The target is an ArsR family transcriptional regulator from Paenibacillus sp. 1011MAR3C5.

Target sequence: MVEYIDDNEQLDRIFHALSDGTRREMLKLMAERERTVSELAEPFAMSLAAASKHVKVLEHAGLLHRTVQGRTHHCRLESDTMAQAMKWLKFYERIWTASFDALERELMGGLSEDE

Starting nanobody, numbered sequentially along the chain: QVQLQESGGGLVMTGGSLRLSCAVSGRTFDLETMAWFRQAPGKEREFVSGMMLINDATYSADSVKDRFTISRDKTKNTVYLQMNSLKPEDTAVYYCAALEGIYDEGEEDESYYDYWGQGTQVTVSS

A model of the two together, with the target as the first chain:
Amino acid sequence: MVEYIDDNEQLDRIFHALSDGTRREMLKLMAERERTVSELAEPFAMSLAAASKHVKVLEHAGLLHRTVQGRTHHCRLESDTMAQAMKWLKFYERIWTASFDALERELMGGLSEDE
Amino acid sequence: QVQLQESGGGLVMTGGSLRLSCAVSGRTFDLETMAWFRQAPGKEREFVSGMMLINDATYSADSVKDRFTISRDKTKNTVYLQMNSLKPEDTAVYYCAALEGIYDEGEEDESYYDYWGQGTQVTVSS
């Protein structure tokens, strides 16, 4: 049985955003603490324009939340959206686990237990 | 593609007021900042005032911050510059500019701006 996914378009955006190694590293940085756009760009030898594009992809996917303080953009990880991707992955984990449990029961059922 | 068209320039007396308009059209969803720049004869183009579209926060150059106010009308896709207490040194061509990138404190740097209008002349006479 296949569970329905709430929004395939949203999942497409999430997995597109996660498909880039730089964006995954930026998510790690935000998991440690809130970062400015400049701070997200600094560890990578990239222009601010390139960093801004990555931030926009992450924001469009709902994976980061951006606030402005003064003239500075602060980016933090959006945990609710990450949980959506995890929920999708856990659906397959449950299928995988159920298959192993069924195989384990078959193997254990073929083995008699004696006191 | 974004297009910007300024209007509202003209001749005004010292101490007077003028409101510039910038009509914004095209694909405007990705814009992050709108700004006004100006260029007086024989001088480099300089930042006047900017607005971050995420929250309508504004920033103005020190020389105009008490006299000029940037604002917008979201329903008309129009950005305004209200200029009060005008001085002869405010005489310049005024440009509307738009920025797609997300830059920390980047609104004053004209090199970051992606789209520019053709400019509108403001002349302040004695």
């Amino acid at each position: 049985m296949v569970e329905y996914i709430d929004d395939n378009e949203q999942l497409d955006r999430i997995f597109h955003a996660l498909s880039d190694g730089t964006r995954r590293e930026m998510l790690k940085l935000m998991a440690e603490r809130e970062r400015t756009v400049s701070e997200l760009a600094e560890p990578f030898a990239m222009s601010l324009a390139a960093a801004s594009k990555h931030v926009k992809v992450l924001e469009h996917a709902g994976l980061l939340h951006r606030t402005v303080q003064g003239r500075t953009h602060h980016c933090r990880l959006e945990s609710d959206t990450m949980a959506q991707a995890m929920k999708w992955l856990k659906f397959y984990e449950r299928i995988w686990t159920a298959s192993f449990d069924a195989l384990e029961r078959e193997l254990m059922g073929g083995l008699s237990e004696d006191e | 593609q974004v297009q910007l068209q300024e209007s509202g320039g003209g001749l005004v007396m010292t101490g007077g007021s003028l409101r510039l308009s910038c009509a914004v059209s095209g694909r405007t969803f990705d814009l992050e900042t709108m700004a006004w720049f100006r260029q007086a004869p024989g001088k480099e183009r300089e930042f006047v005032s900017g607005m971050m579209l995420i929250n309508d926060a504004t920033y103005s150059a020190d020389s105009v911050k008490d006299r000029f106010t940037i604002s917008r009308d979201k329903t008309k896709n129009t950005v305004y510059l209200q200029m009060n207490s005008l001085k002869p040194e405010d005489t310049a061509v005024y440009y509307c500019a738009a920025l797609e990138g997300i830059y920390d404190e980047g609104e004053e740097d004209e090199s970051y701006y992606d789209y520019w209008g053709q400019g509108t002349q403001v002349t302040v006479s004695s």

All structures and binding outcomes here are computational predictions, and none has been measured.

## Design 1: M52E and I102D

The binder's Met52, in CDR2, packs against target Val68 and Arg71. Its Ile102, in CDR3, touches target Val37, Lys56, Arg66 and His73, and makes a backbone hydrogen bond to target Ser52. Together, the edits are expected to hurt badly, and no reliable pose emerges. Burying carboxylates in place of nonpolar side chains is probably costly, though neither edit can be blamed individually.

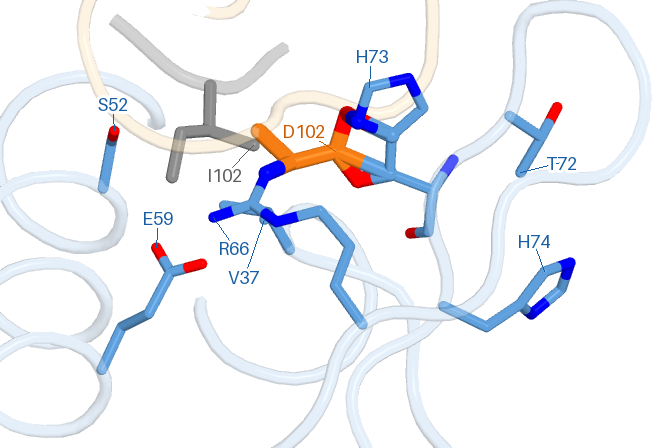
I102D, with the old side chain gray, the new one orange and target residues, including Val37, Arg66 and His73, blue. In every panel, a dashed line is a polar contact in that particular model; the description keeps to bonds found in a majority of the models.

## Design 2: I102R

The same isoleucine, beside target Lys56 and Arg66, becomes arginine. This is predicted to be strongly deleterious, leaving the binder's placement uncertain. A long, positive side chain likely suits these basic neighbors poorly.

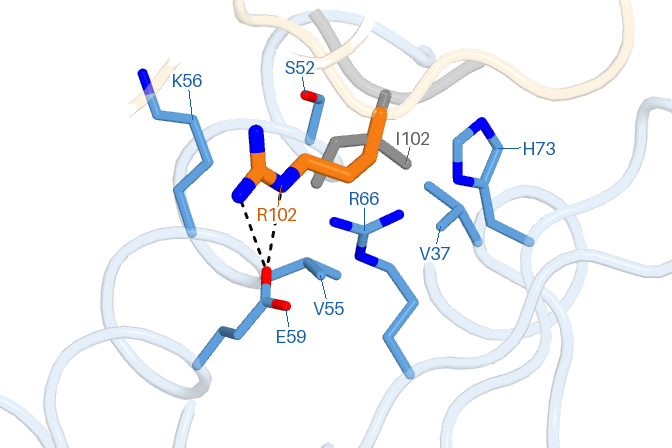
I102R near target Lys56, Arg66 and His73.

## Design 3: E108Y

In CDR3, the binder's Glu108 forms a salt bridge with target Arg71. Tyrosine here is predicted to be neutral, so the baseline stands. It packs against Arg71 and hydrogen-bonds to it, while binder Asp104 loses its hydrogen bonds to target Thr36 and Ser38. The gains and losses may cancel.

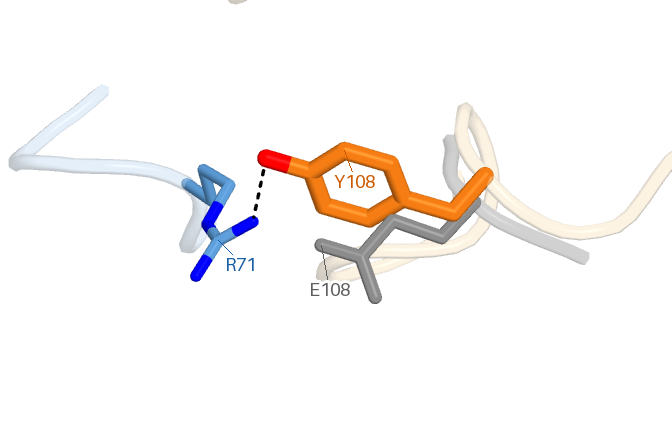
E108Y beside target Arg71.

## Design 4: I102Q

Uncharged glutamine replaces the binder's Ile102, which rests against target Val37 and His73. The edit is expected to hurt, and the complex cannot be modelled with confidence. Even without charge, a polar group seems a poor substitute for hydrocarbon here.

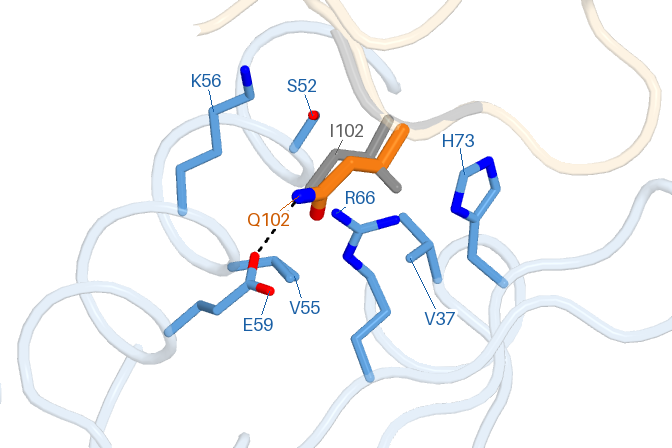
I102Q among target Val37, Lys56, Arg66 and His73.

## Design 5: I102F

Phenylalanine offers a larger nonpolar surface to the same target residues around binder Ile102. It is predicted to be deleterious, again without a dependable pose. Hydrophobicity alone appears insufficient: the site probably needs isoleucine's compact, branched shape.

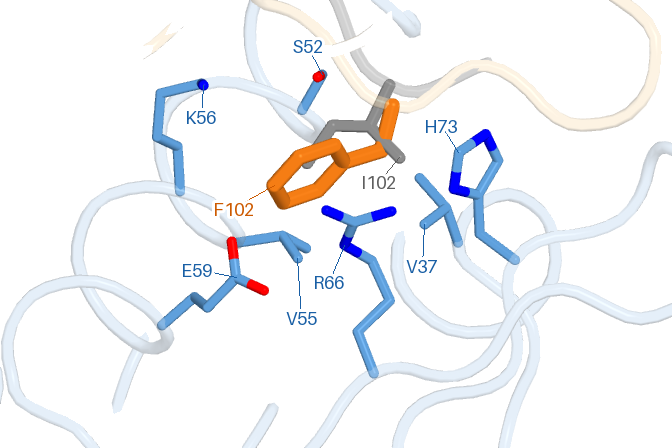
I102F among target Val37, Val55, Arg66 and His73.

## Design 6: Y59P

The binder's Tyr59, in CDR2, lies against target Arg71 and hydrogen-bonds to it. Proline is expected to make little difference, and the baseline is kept. It makes no lasting contact with the target, which suggests that tyrosine is dispensable while other binder residues hold Arg71.

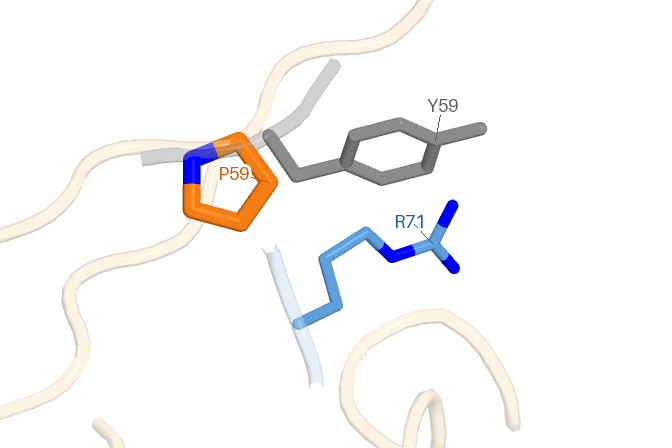
Y59P near target Arg71.

## Design 7: M52F

This edit puts a ring in place of the binder's Met52, which touches target Val68 and Arg71. It is expected to help, and becomes the baseline. Phe52 keeps both contacts and reaches target His73, while binder Asp104 gains packing against target Ser38. A broad, rigid, nonpolar side chain probably covers this patch more fully.

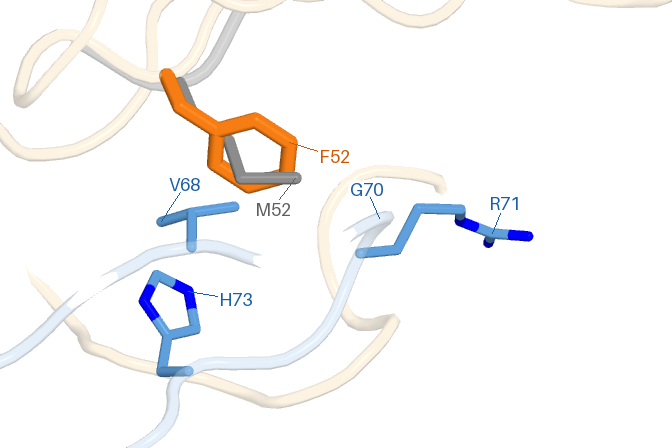
M52F with target Val68, Gly70, Arg71 and His73.

## Design 8: I54K

The binder's Ile54, in CDR2, packs against target Arg66 and Val68. Lysine is predicted to be beneficial and is carried forward. It preserves that packing and adds a salt bridge to target Glu59, which likely outweighs its closeness to the positive Arg66.

Elsewhere, binder Asn55 gains a hydrogen bond to the backbone of target Val68, and binder Asp104 packs against target Val37. Binder Glu32 loses its salt bridge to target Lys56.

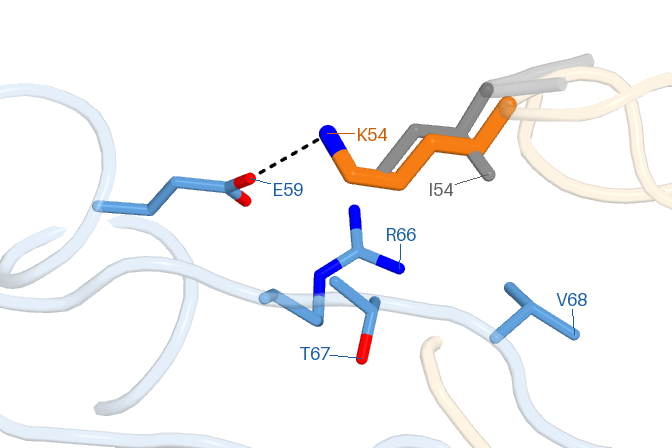
I54K with target Glu59, Arg66 and Val68.

## Design 9: N55D

The binder's Asn55 packs against target Val68 and hydrogen-bonds to its backbone. Aspartate, similar in shape but charged, is expected to hurt. It only grazes Val68, and binder Lys54 also loses contact with that residue, although binder Glu32 regains its bridge to target Lys56. Asparagine can donate a side-chain hydrogen bond and aspartate cannot, which may explain the result.

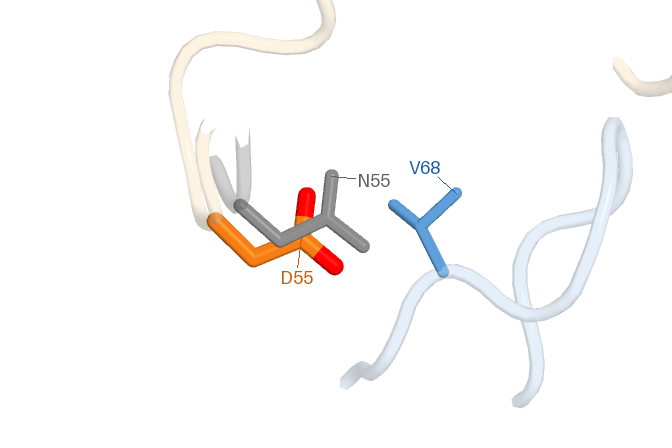
N55D beside target Val68.

## Design 10: E105Y and Y112L

In CDR3, the binder's Glu105 packs against target Arg71, and their backbones share a hydrogen bond. Binder Tyr112 only brushes target Leu48. The pair of edits is predicted to be beneficial, and both enter the baseline.

Tyr105 retains the Arg71 contacts and extends to target Thr72. Leu112 has no consistent target contact, and binder Asp104 loses its packing and hydrogen bond with target Val37. Wider aromatic packing is a plausible reason for the gain, but the two edits cannot be separated.

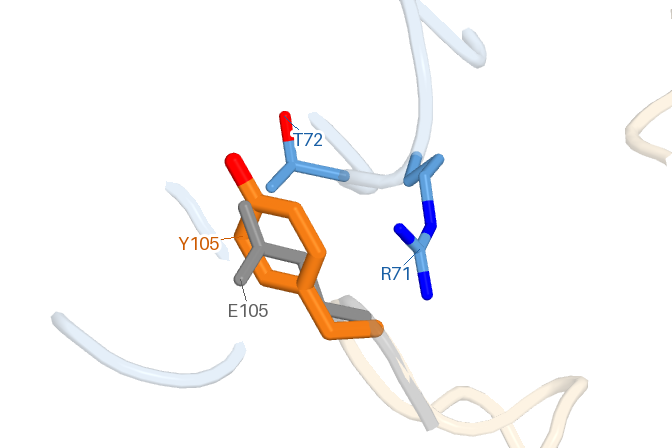
E105Y with target Arg71 and Thr72.

## Design 11: D104T

The binder's Asp104 hydrogen-bonds to target Thr36 and Ser38 and to the backbones of Ser38 and His73, and packs against Ser38 and Thr72. Threonine is expected to hurt severely, and yields no trustworthy pose. A single hydroxyl probably cannot replace a carboxylate that accepts several hydrogen bonds at once.

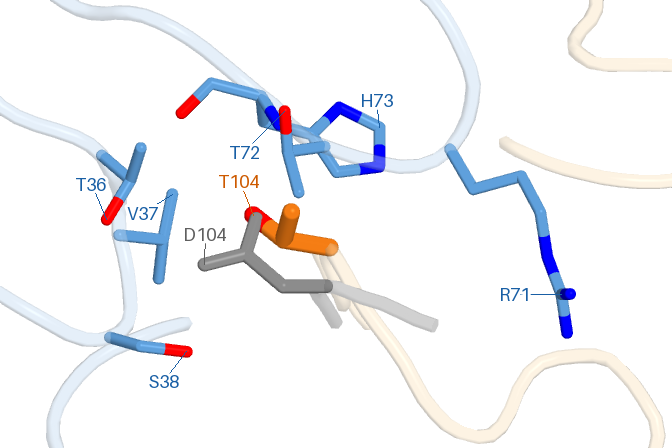
D104T laid onto the baseline's pose, near target Thr36, Ser38 and His73.

## Design 12: Y103F

This edit removes the hydroxyl from the binder's Tyr103, which packs against target Leu48 and Ala49. The predicted effect is neutral, so tyrosine stays. Phe103 keeps both contacts, touches target Ser52 and makes a backbone hydrogen bond to target His73. These additions bring no clear gain, and the shared ring seems to do the work.

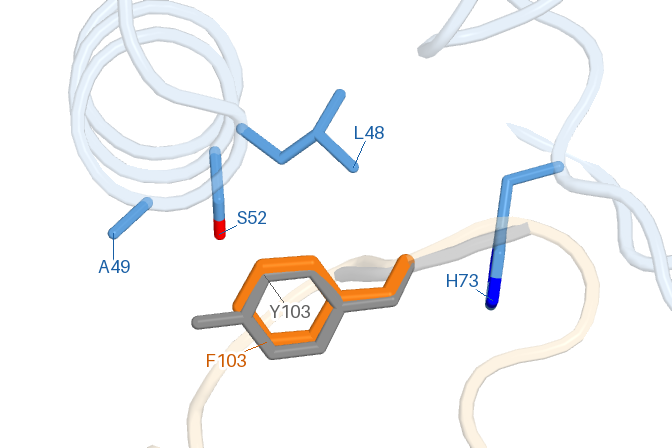
Y103F with target Leu48, Ala49, Ser52 and His73.

## Design 13: D104Y

Tyrosine replaces the binder's Asp104 in its hydrogen-bond network with target Thr36, Ser38 and His73. The edit is predicted to be highly deleterious, and the binding pose becomes uncertain. The ring lacks the carboxylate's paired acceptors and may also crowd the site.

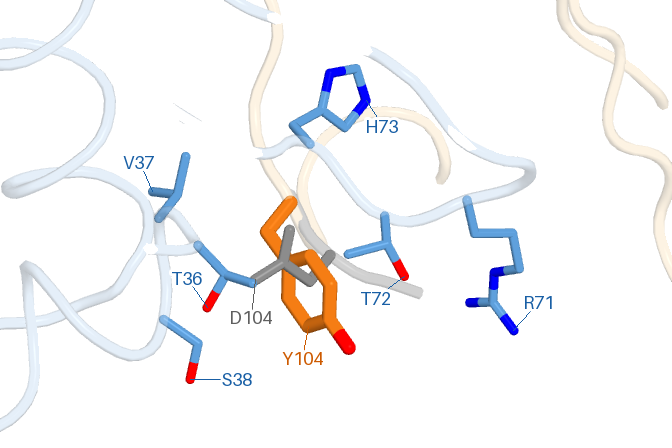
D104Y near target Thr36, Ser38, Thr72 and His73.

## Design 14: I102R and Y105S

The binder's Ile102 now packs against target Val55, Lys56, Arg66 and His73, while its Tyr105 covers target Arg71 and Thr72. Changing both is expected to hurt greatly, with no convincing complex. I102R alone had a similarly large effect in design 2 and could account for this, so serine's contribution is unknown.

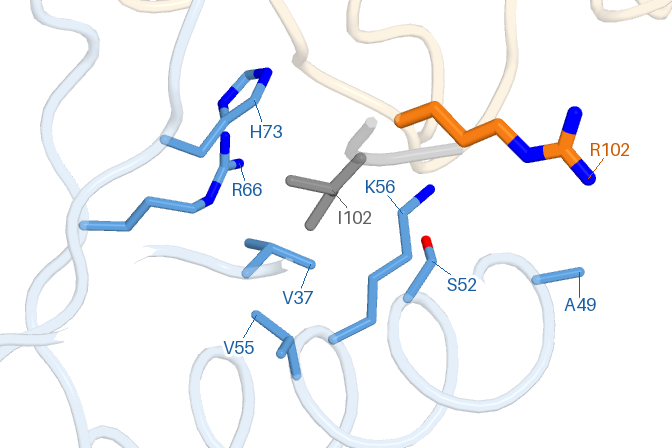
I102R laid onto the baseline's pose, among target Val55, Lys56, Arg66 and His73.

## Design 15: D104S

Serine puts a small polar group where the binder's Asp104 bonds to target Thr36, Ser38 and His73. This is predicted to be strongly deleterious, and no pose is well supported. Since serine should fit easily, the missing carboxylate is a likelier cause than crowding.

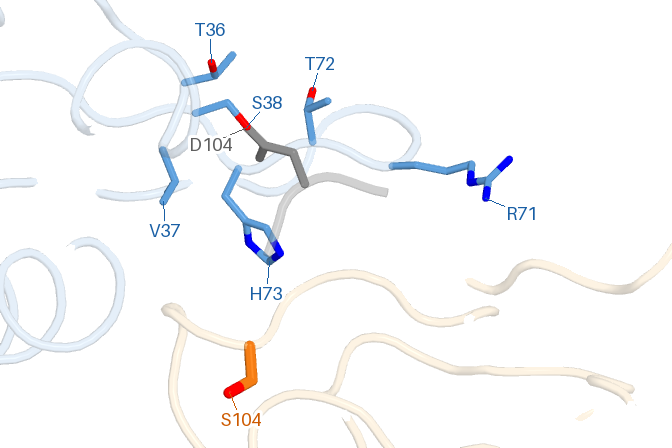
D104S laid onto the baseline's pose, near target Thr36, Ser38 and His73.

## Design 16: Y59H and D104N

Histidine replaces the binder's Tyr59 against target Arg71, and asparagine replaces its Asp104 beside target Thr36 and Ser38. The combination is expected to hurt badly, and the binder cannot be placed reliably. Position 59 tolerated proline, so suspicion falls on D104N, which removes the charge and turns an acceptor into a donor. That edit is not tested alone, however.

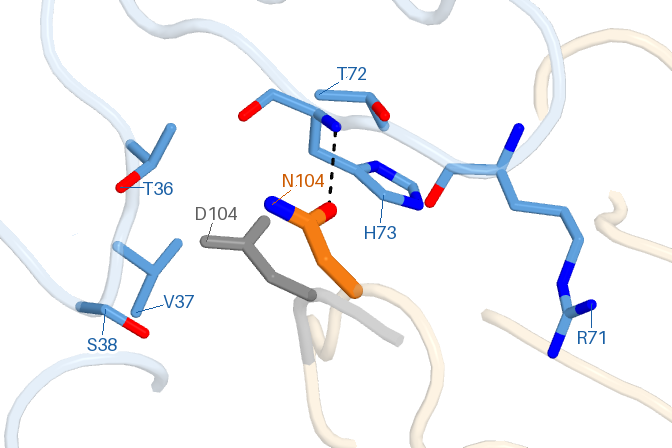
D104N near target Thr36, Ser38, Thr72 and His73.

## What the target wants

The best design is design 10, which carries M52F, I54K, E105Y and Y112L. It has a confidently modelled interface and is predicted to bind far better than the starting nanobody.

Its sequence: QVQLQESGGGLVMTGGSLRLSCAVSGRTFDLETMAWFRQAPGKEREFVSGMFLKNDATYSADSVKDRFTISRDKTKNTVYLQMNSLKPEDTAVYYCAALEGIYDYGEEDESLYDYWGQGTQVTVSS

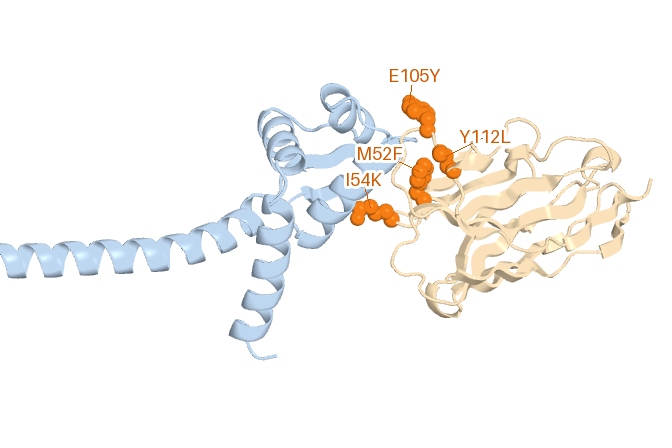
The final complex, with the target pale blue, the binder pale orange and side chains that differ from the start as orange spheres.

The predictions favor keeping two CDR3 anchors: branched, nonpolar Ile102 against target Val55, Lys56, Arg66 and His73, and the Asp104 carboxylate among target Thr36, Ser38 and His73. Beside them, either tyrosine or phenylalanine at binder position 103 suits target Leu48 and Ala49. Tyr105 over target Arg71 and Thr72 is favored too, though only as tested with Leu112.

In CDR2, the predictions favor aromatic Phe52 over target Val68, Arg71 and His73, positive Lys54 reaching target Glu59, and Asn55 bonding to the backbone of target Val68. Binder positions 59 and 108, both beside target Arg71, appear more forgiving.

The changes to avoid, by these predictions, are charged, polar or aromatic residues at binder position 102, loss of the carboxylate at 104, and aspartate at 55.